The surface this nanobody covers lies mostly near the C-terminus of its target, a subfamily IIB hydrolase of the HAD superfamily from Thermoproteaceae. It is made of a helix bearing both polar and nonpolar side chains, neighbouring strands that are largely hydrophobic, and the adjoining loops.

Target sequence: MVSIALFTDLDGTLTPPERGRGELPREVDEALRELAKLIPVAVVTTKECSLATARVPYAAAYACINGAEVKAGGYVAVAEDLNPEALVHVAKAAERLDAYVEVKRTTFGSPAGLTIDWRGAGRQPAGLDAVVAEAERRGLTVLKYGGHPFVDIYATKRDKGDAVRLLRALLGVSHVVYMGDSENDIPAWKAADVKILVRHKYNAHLSVEGAIPIPQEELPNYLRQVANNIKTSL

Starting nanobody: QLQLVESGGGLVQAGGSLRLSCTASGSAFSMGWFRQGPGKEREFVAVIFDGDGKTYYVDSVKGRFTISRDNAKNTLYLQMNSLKSEDTAVYYCAAEVVTARGFSQYWGKGTRVTVSS

Structure prediction before any mutation:
């Protein structure tokens, strides 16, 4: 009986730490796909499930939009506290900003998350603080990334820790290994039994108590070794 | 159960060297060192993987510390050179066993390293 699962962030963990929706590097995809034949793999991401399922179609389950939506096979569940109406209001306010604004939607179309990204403008847009304050007044979750030119807003109080707890229960696994690369993974690491920090040049200063650091370029080899040890123990 | 016994801690002057040892009761997927300084959380220092022998270090010790393993003796070493006062900590040997039932993490009792100026 398999009681272990690998839960993993997508961007910056499985893919290079860059903006965009790139495919997994071939060696990562191949190694992760082989591991997924042995134990459940789940994706825990701030992105939409449509992206997560396209990138890692062999995953057993997905927690998307920071936990706003959970998908496993044909089942889709959204957070009980999801507030799409408040998010739509804030998204409309954000349209005036000198920034790229992306609305993230659940599988059935509900607005559940928002990214405001001013990388192209070169400076924080006037009015951003007012939009963030409005989001907070409406009870939305705001994630800020110090020194980075974007902010995320979510229509749920769930975080990646809640996602890990829900996926653990849904998959019936007793032992969770979590791979992540950024501050928004801290709740997920705390909810996991084993913490893997995927190290790259943009997270050199991140310290996670008890985490095992793996350089991103070595991730395929690490995943293969894990798979080999699991096979030997069967 | 995997048992880990550290040795080699002690008092050393800044700039000096010390070698820690950890004897394991069996093989592991990975073995490594963590440390806990006064009033701090336990932090990763170095790891070596059994399968390919690759090593990784926290940035603050790169070039000064070397992790190695003697498979014949089931012994993990940490050679610590150019020691600094900020290296003062209790050093813990850790090992991980990876199976279909889970990752089991085992810890030694720790060995104290004090670096004096």
């Amino acid at each position: 009986m398999v009681s272990i699962a690998l839960f993993t962030d997508l961007d910056g963990t499985l893919t290079p730490p860059e903006r965009g929706r790139g495919e997994l590097p071939r060696e990562v995809d191949e190694a992760l796909r082989e591991l997924a034949k042995l134990i459940p793999v789940a994706v825990v991401t701030t992105k939409e499930c449509s992206l997560a399922t396209a990138r890692v179609p062999y995953a057993a389950a997905y927690a998307c939009i920071n936990g706003a939506e959970v998908k496993a096979g044909g089942y889709v569940a959204v957070a009980e506290d999801l507030n799409p109406e408040a998010l739509v209001h804030v998204a409309k306010a954000a349209e005036r900003l000198d920034a790229y604004v992306e609305v993230k939607r659940t599988t059935f179309g509900s607005p559940a998350g928002l990214t405001i990204d001013w990388r192209g403008a070169g400076r924080q847009p006037a009015g951003l603080d007012a939009v963030v304050a409005e989001a907070e007044r409406r009870g939305l979750t705001v994630l800020k990334y110090g020194g980075h030119p974007f902010v995320d807003i979510y229509a749920t109080k769930r975080d990646k820790g809640d996602a890990v707890r829900l996926l653990r229960a849904l998959l019936g696994v007793s032992h969770v290994v979590y791979m992540g690369d950024s501050e928004n993974d801290i709740p997920a690491w705390k909810a996991a039994d084993v913490k893997i920090l995927v190290r790259h040049k943009y997270n050199a200063h991140l310290s996670v108590e008890g985490a095992i650091p793996i350089p991103q370029e070595e991730l395929p080899n690490y995943l293969r070794q894990v798979a080999n040890n699991i096979k030997t123990s069967l | 159960q995997l048992q880990l016994v550290e040795s080699g801690g002690g008092l050393v002057q800044a700039g000096g060297s010390l070698r820690l040892s950890c004897t394991a009761s069996g093989s592991a997927f990975s073995m490594g060192w963590f440390r806990q300084g006064p009033g701090k959380e336990r932090e990763f220092v170095a790891v070596i993987f059994d399968g390919d022998g690759k090593t990784y270090y926290v940035d603050s010790v790169k070039g000064r510390f070397t992790i190695s393993r003697d498979n014949a003796k089931n012994t993990l070493y940490l050679q610590m050179n150019s020691l600094k006062s900020e290296d003062t900590a209790v050093y813990y040997c850790a090992a991980e066993v990876v199976t279909a039932r889970g990752f089991s993490q085992y810890w030694g009792k720790g060995t104290r390293v004090t670096v004096s100026s």

Residues are numbered sequentially along each chain, without an antibody numbering scheme. All structures here are predicted, and every effect comes from comparing computed interfaces rather than from measurement. Each variant is made from the working design, the best so far, and judged against it.

## Variant 1: F103L

The binder's Phe103, in CDR3, rests against the target's Ile4, His175, Val177, Val194 and Val226, and makes a backbone hydrogen bond to His175. With F103L, computed binding goes down. The leucine variant cannot be placed reliably, so there are no contacts to explain the loss, and Phe103 stays.

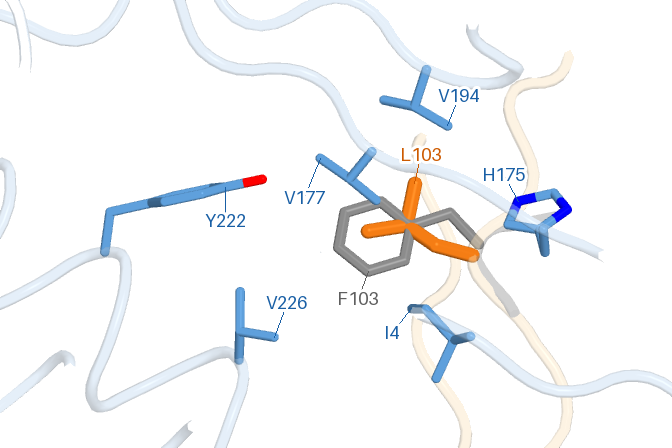
The F103L swap, with the old side chain in gray, the new one in orange, and target residues including Ile4, His175, Val177 and Val194 in blue. Throughout, dashed lines are the polar contacts of just the one model drawn; the text goes by what most predictions agree on, which may be fewer bonds.

## Variant 2: F49R

F49R puts a positive charge in CDR2, where the binder's Phe49 lies against the target's Ile214 and Tyr222. Predicted affinity is about the same. Arginine gives up Ile214 but keeps Tyr222, and adds a salt bridge to Glu218 and a hydrogen bond to Gln225 on the target helix. The polar gains plausibly offset the lost hydrophobic contact. The working design keeps Phe49.

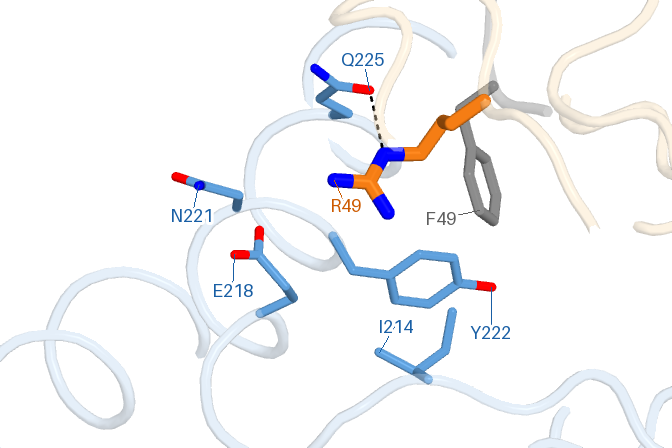
F49R beside the target's Ile214, Glu218, Tyr222 and Gln225.

## Variant 3: E96L

At the base of CDR3, the binder's Glu96 touches the target's Ile212. Making it nonpolar with E96L leaves computed binding essentially unchanged. Leucine reaches the target's Val194 as well as Ile212, which looks like a good chemical match, but the added contact brings no evident benefit. Glu96 is retained.

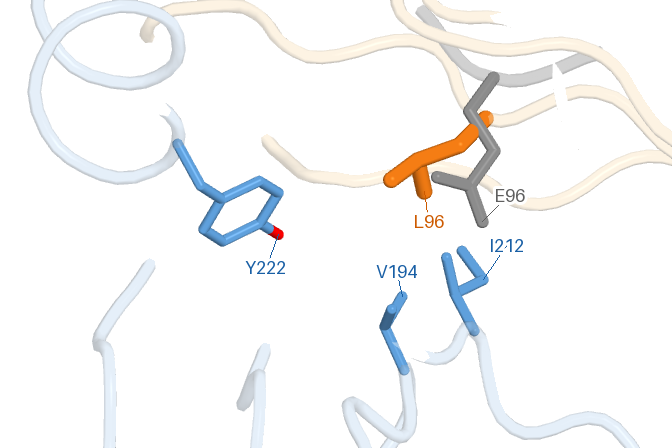
E96L with the target's Val194, Ile212 and Tyr222.

## Variant 4: V98Y

V98Y enlarges a CDR3 valine that sits against Asn229 of the target helix. The swap is expected to reduce affinity and is dropped. Tyrosine instead contacts the target's Val194 and Val226 and hydrogen-bonds to Tyr222, while the binder's Phe103 loses touch with the target's Val177. The new ring may be competing for the patch that Phe103 already occupies.

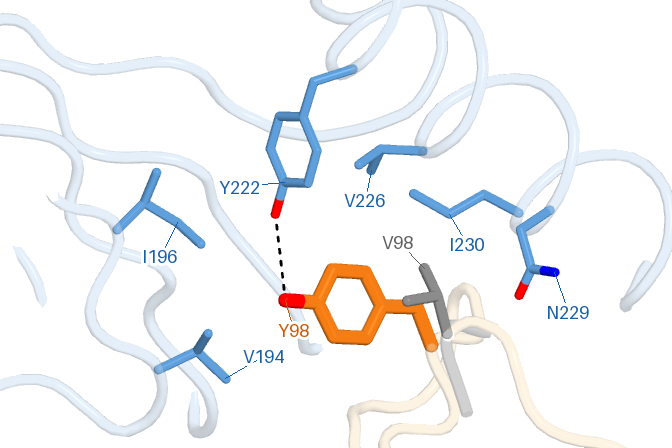
V98Y among the target's Val194, Tyr222, Val226 and Asn229.

## Variant 5: F103M

F103M substitutes a flexible chain for the binder ring that spans the target's hydrophobic patch from Ile4 to Val226. Computed binding holds about level. Methionine keeps the backbone hydrogen bond to His175 and the packing against Val177 and Val194, though it no longer reaches Ile4 or Val226. Its flexibility may let it fit that smaller area well. With nothing gained, Phe103 remains.

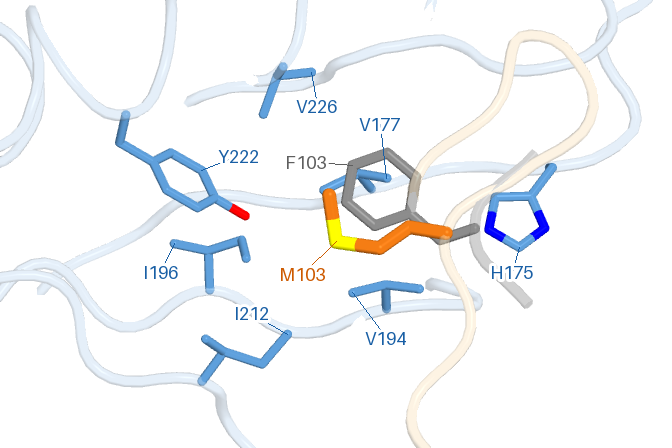
F103M near the target's His175, Val177, Val194 and Val226.

## Variant 6: A100R

The binder's Ala100, midway along CDR3, touches the target's terminal Leu234 and forms a backbone hydrogen bond to Ser233. A100R lowers computed binding, so alanine stays. The hydrogen bond survives, but arginine lies against the target's Ile230 in place of Leu234, and the binder's Glu96 comes away from the target's Ile212. Making room for the long, charged side chain may shift the loop.

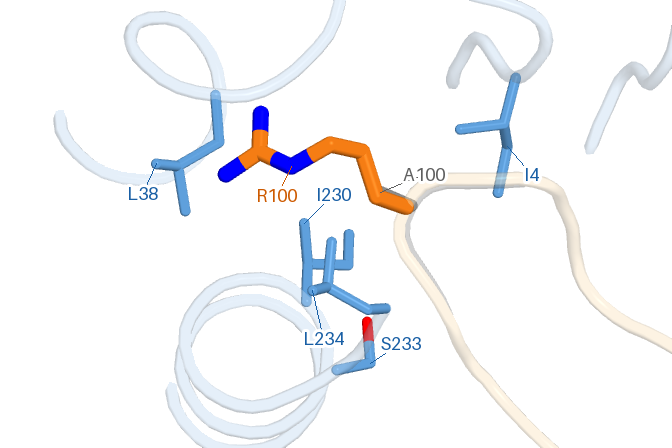
A100R alongside the target's Ile230, Ser233 and Leu234.

## Variant 7: Y56F

Just past CDR2, the binder's Tyr56 lies over the target's Pro215 and Glu218, and Y56F removes only its hydroxyl. Computed binding goes up, and Phe56 enters the working design. The ring touches the same residues as before, so the contacts alone do not explain the gain. One possibility is that the hydroxyl was partly removed from water without finding a good hydrogen-bond partner.

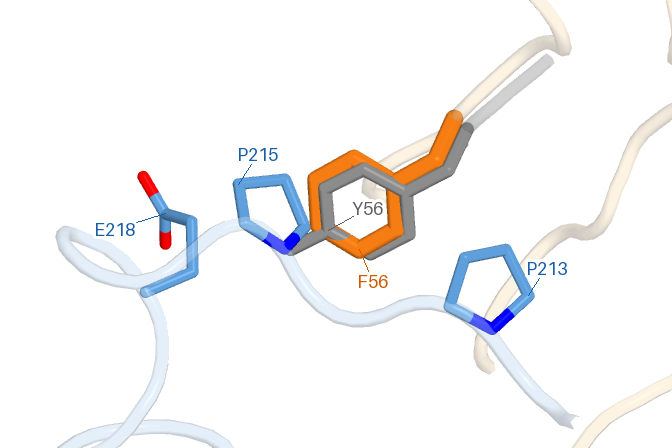
Y56F with the target's Pro213, Pro215 and Glu218.

## Variant 8: F103H

In the updated working design, Phe103 contacts the target's Ile4, Val177, Val194 and Val226 and still bonds to His175. F103H, which offers a smaller and more polar ring, is expected to reduce affinity. Histidine loses Val226 and the backbone hydrogen bond, although the binder's Val98 picks up the target's Ile230. Polar ring nitrogens are probably a poor match for such nonpolar surroundings, and the swap is set aside.

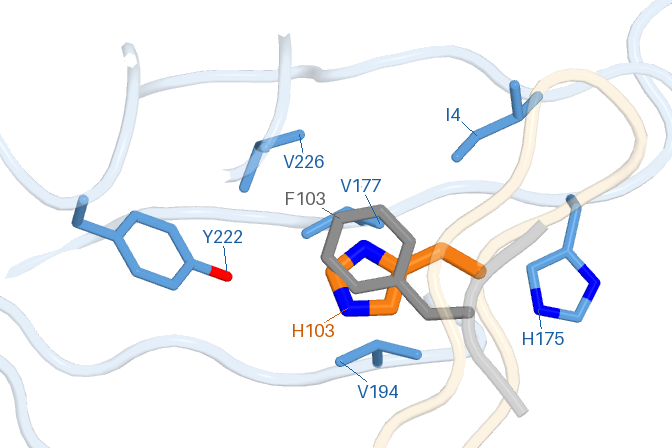
F103H among the target's Ile4, His175, Val177, Val194 and Val226.

## Variant 9: K54I

The binder's Lys54, in CDR2, lies along the target's Glu218 and forms a salt bridge with it. K54I sends computed binding down sharply, and the variant has no dependable modelled pose. A short, branched, uncharged side chain cannot make that salt bridge, which suggests that the charge pair helps position the binder on the helix. Lys54 is kept.

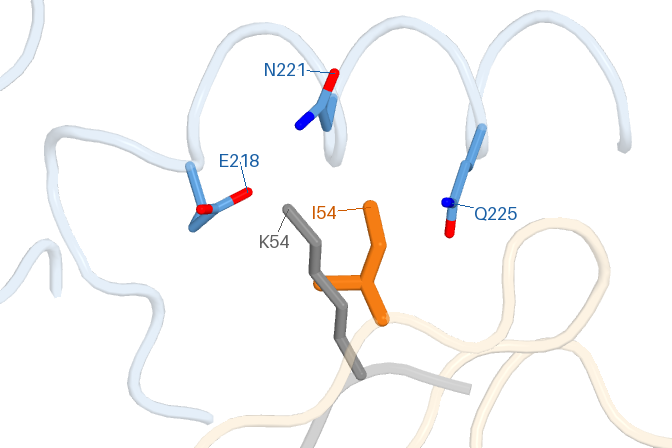
K54I near the target's Glu218, Asn221 and Gln225.

## Variant 10: E96F

The binder's Glu96 now only grazes the target's Val194, Ile212 and Tyr222. With E96F, computed binding goes down. The new ring settles on Val194 and Ile212, and the binder's Gln105 also reaches Ile212, but its Phe103 trades the target's Val194 for Ile230. Since leucine was tolerated here, the likely trouble is the ring's bulk crowding Phe103. The working design retains Glu96.

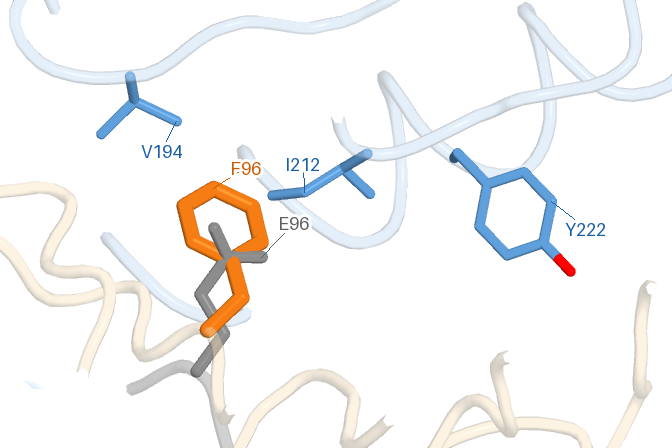
E96F beside the target's Val194, Ile212 and Tyr222.

## Variant 11: F56M

F56M replaces the binder ring covering the target's Pro215 and Glu218 with a flexible nonpolar chain. This is expected to reduce affinity, and Phe56 stays. Methionine keeps those partners and even adds Ile214, so the loss is not a matter of missing contacts. A flat, rigid ring may simply fit better against proline, a common pairing in proteins.

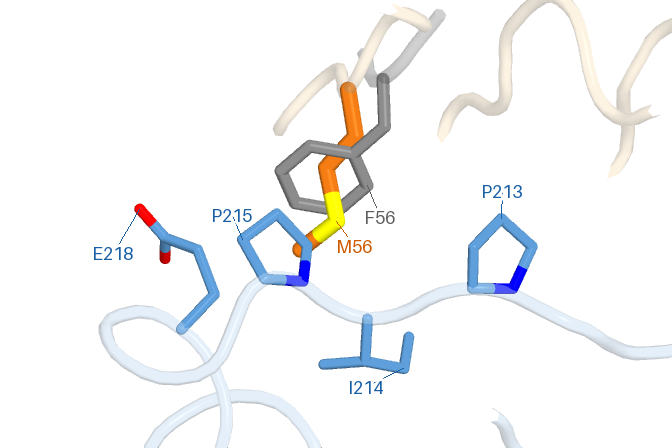
F56M with the target's Ile214, Pro215 and Glu218.

## Variant 12: G51L

The binder's Gly51, in CDR2, makes only glancing contact with Gln225 on the target helix. Computed binding falls with G51L, and the swap is not carried forward. Leucine does pack against Gln225, so the contacts give no clear cause. It may be too large for the space, or leave much of its nonpolar surface exposed.

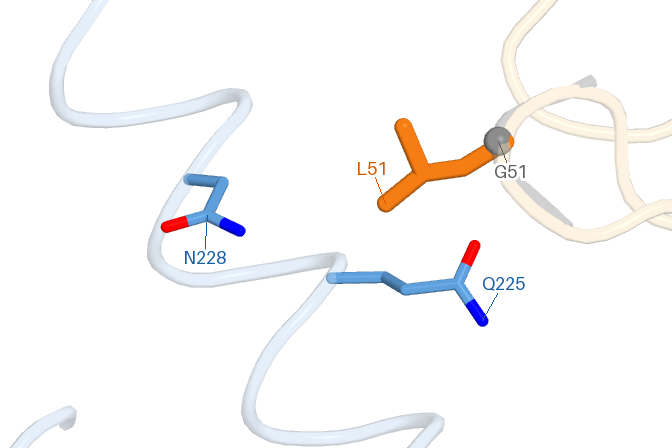
G51L next to the target's Gln225 and Asn228.

## Variant 13: G51A

G51A adds just a methyl group to the same glycine at the edge of the target's Gln225. This swap is expected to enhance affinity, and Ala51 joins Phe56 in the working design. Alanine packs against Gln225 just as leucine did, which points to size as the difference. A methyl probably fills the small gap without forcing anything else to move.

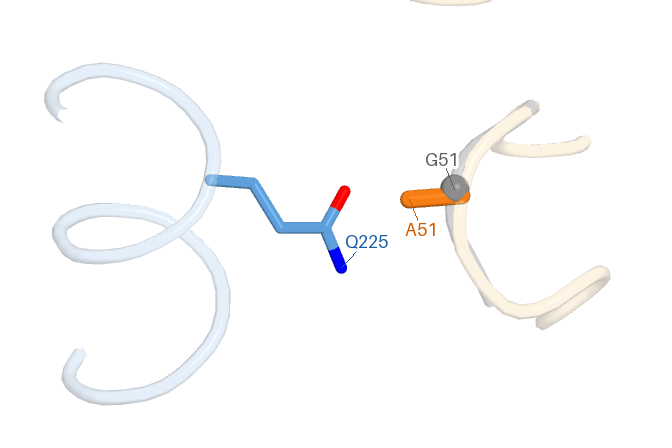
G51A and the target's Gln225.

## Variant 14: F56Y

With Ala51 in place, F56Y restores the hydroxyl to the binder ring lying on the target's Pro215 and Glu218. Computed binding goes down. Tyrosine holds Pro215 but loses Glu218, and the binder's framework residue Glu41 loses its contact with the target's Glu209. The hydroxyl thus appears unfavorable with either glycine or alanine at position 51, and Phe56 remains.

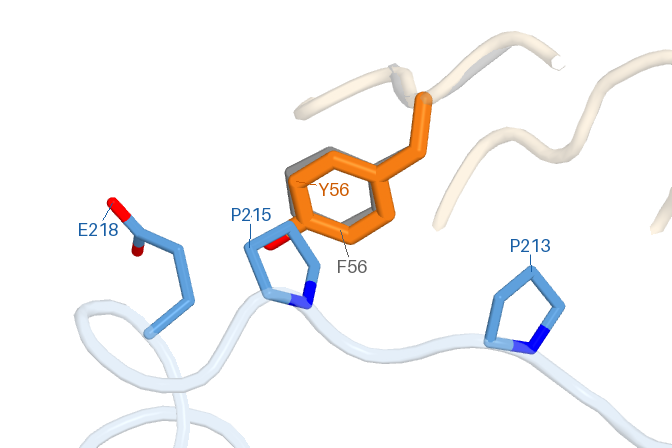
F56Y beside the target's Pro213, Pro215 and Glu218.

## Variant 15: K54R

K54R preserves the charge of the binder lysine that packs and pairs with the target's Glu218. Predicted affinity hardly moves. Arginine keeps the salt bridge, though the accompanying packing is lost, as is the contact between binder Glu41 and target Glu209. Set beside the isoleucine result, this suggests that positive charge matters more here than exact shape. The working design continues with lysine.

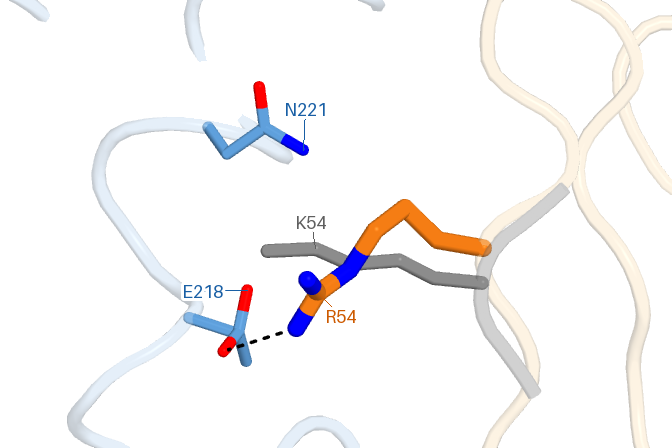
K54R with the target's Glu218 and Asn221.

## Variant 16: F103I

F103I puts a branched aliphatic side chain where the binder's ring meets the target's Ile4, Val177, Val194 and Val226. It is expected to reduce affinity, so Phe103 is kept. Isoleucine retains Val177, Val194 and the backbone hydrogen bond to His175, but misses Ile4 and Val226. Methionine made the same contacts without a penalty, so the difference may lie in how well a stiffer, branched shape fits the patch.

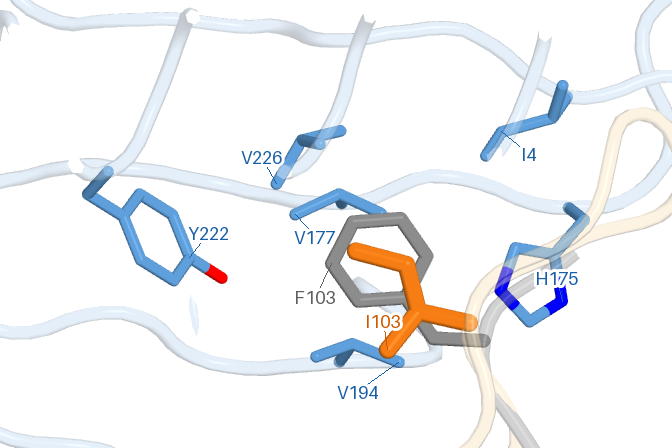
F103I among the target's Ile4, His175, Val177, Val194 and Val226.

## Variant 17: Q105M

Near the end of CDR3, the binder's Gln105 just brushes the target's Gly210. With Q105M, computed binding goes up, and the swap is adopted. Methionine packs against the target's Ile212, as does the binder's Val47 now, and the binder's Arg42 gains packing and a salt bridge with the target's Glu209. Phe103, meanwhile, lets go of the target's Val194. A nonpolar chain probably suits Ile212 better than an amide does, and may help the framework settle closer.

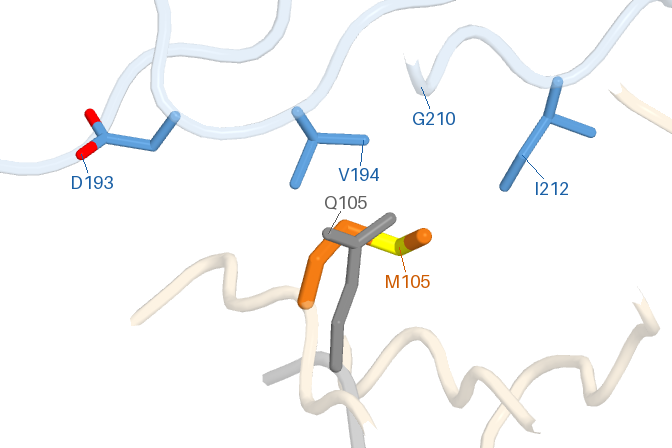
Q105M near the target's Val194, Gly210 and Ile212.

## What this surface asks of a binder

The best design overall is G51A+Y56F+Q105M. Its computed binding is far better than that of the start, and its interface is predicted with confidence.

Its sequence: QLQLVESGGGLVQAGGSLRLSCTASGSAFSMGWFRQGPGKEREFVAVIFDADGKTFYVDSVKGRFTISRDNAKNTLYLQMNSLKSEDTAVYYCAAEVVTARGFSMYWGKGTRVTVSS

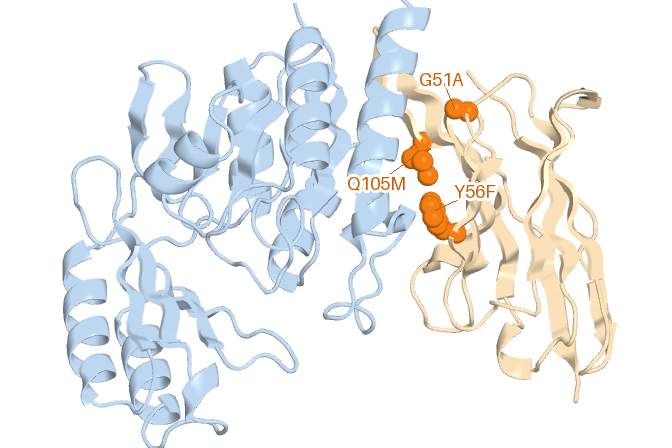
The whole final complex, with the target in pale blue, the binder in pale orange, and the side chains changed by G51A+Y56F+Q105M as orange spheres.

The predictions favor a large nonpolar side chain at binder position 103, set into the patch around the target's Ile4, Val177 and Val226, with a backbone hydrogen bond to His175. Phenylalanine serves and methionine does about as well, whereas leucine, isoleucine and histidine fall short. Nearby, they favor methionine at 105 against the target's Ile212. Other added bulk in CDR3 fares poorly: position 96 accepts glutamate or leucine, but aromatic rings at 96 or 98 and arginine at 100 all lower computed binding.

Around CDR2, the predictions favor a positive charge at 54, lysine or arginine, to pair with the target's Glu218; isoleucine there gives the largest predicted loss. They prefer phenylalanine to tyrosine or methionine at 56, over the target's Pro215, and alanine to glycine or leucine at 51, beside its Gln225. Position 49 faces a mixed surface and takes phenylalanine or arginine. Across the site, touching more of the target is not enough to raise predicted affinity, and the favored swaps match their partners' chemistry with little change in size.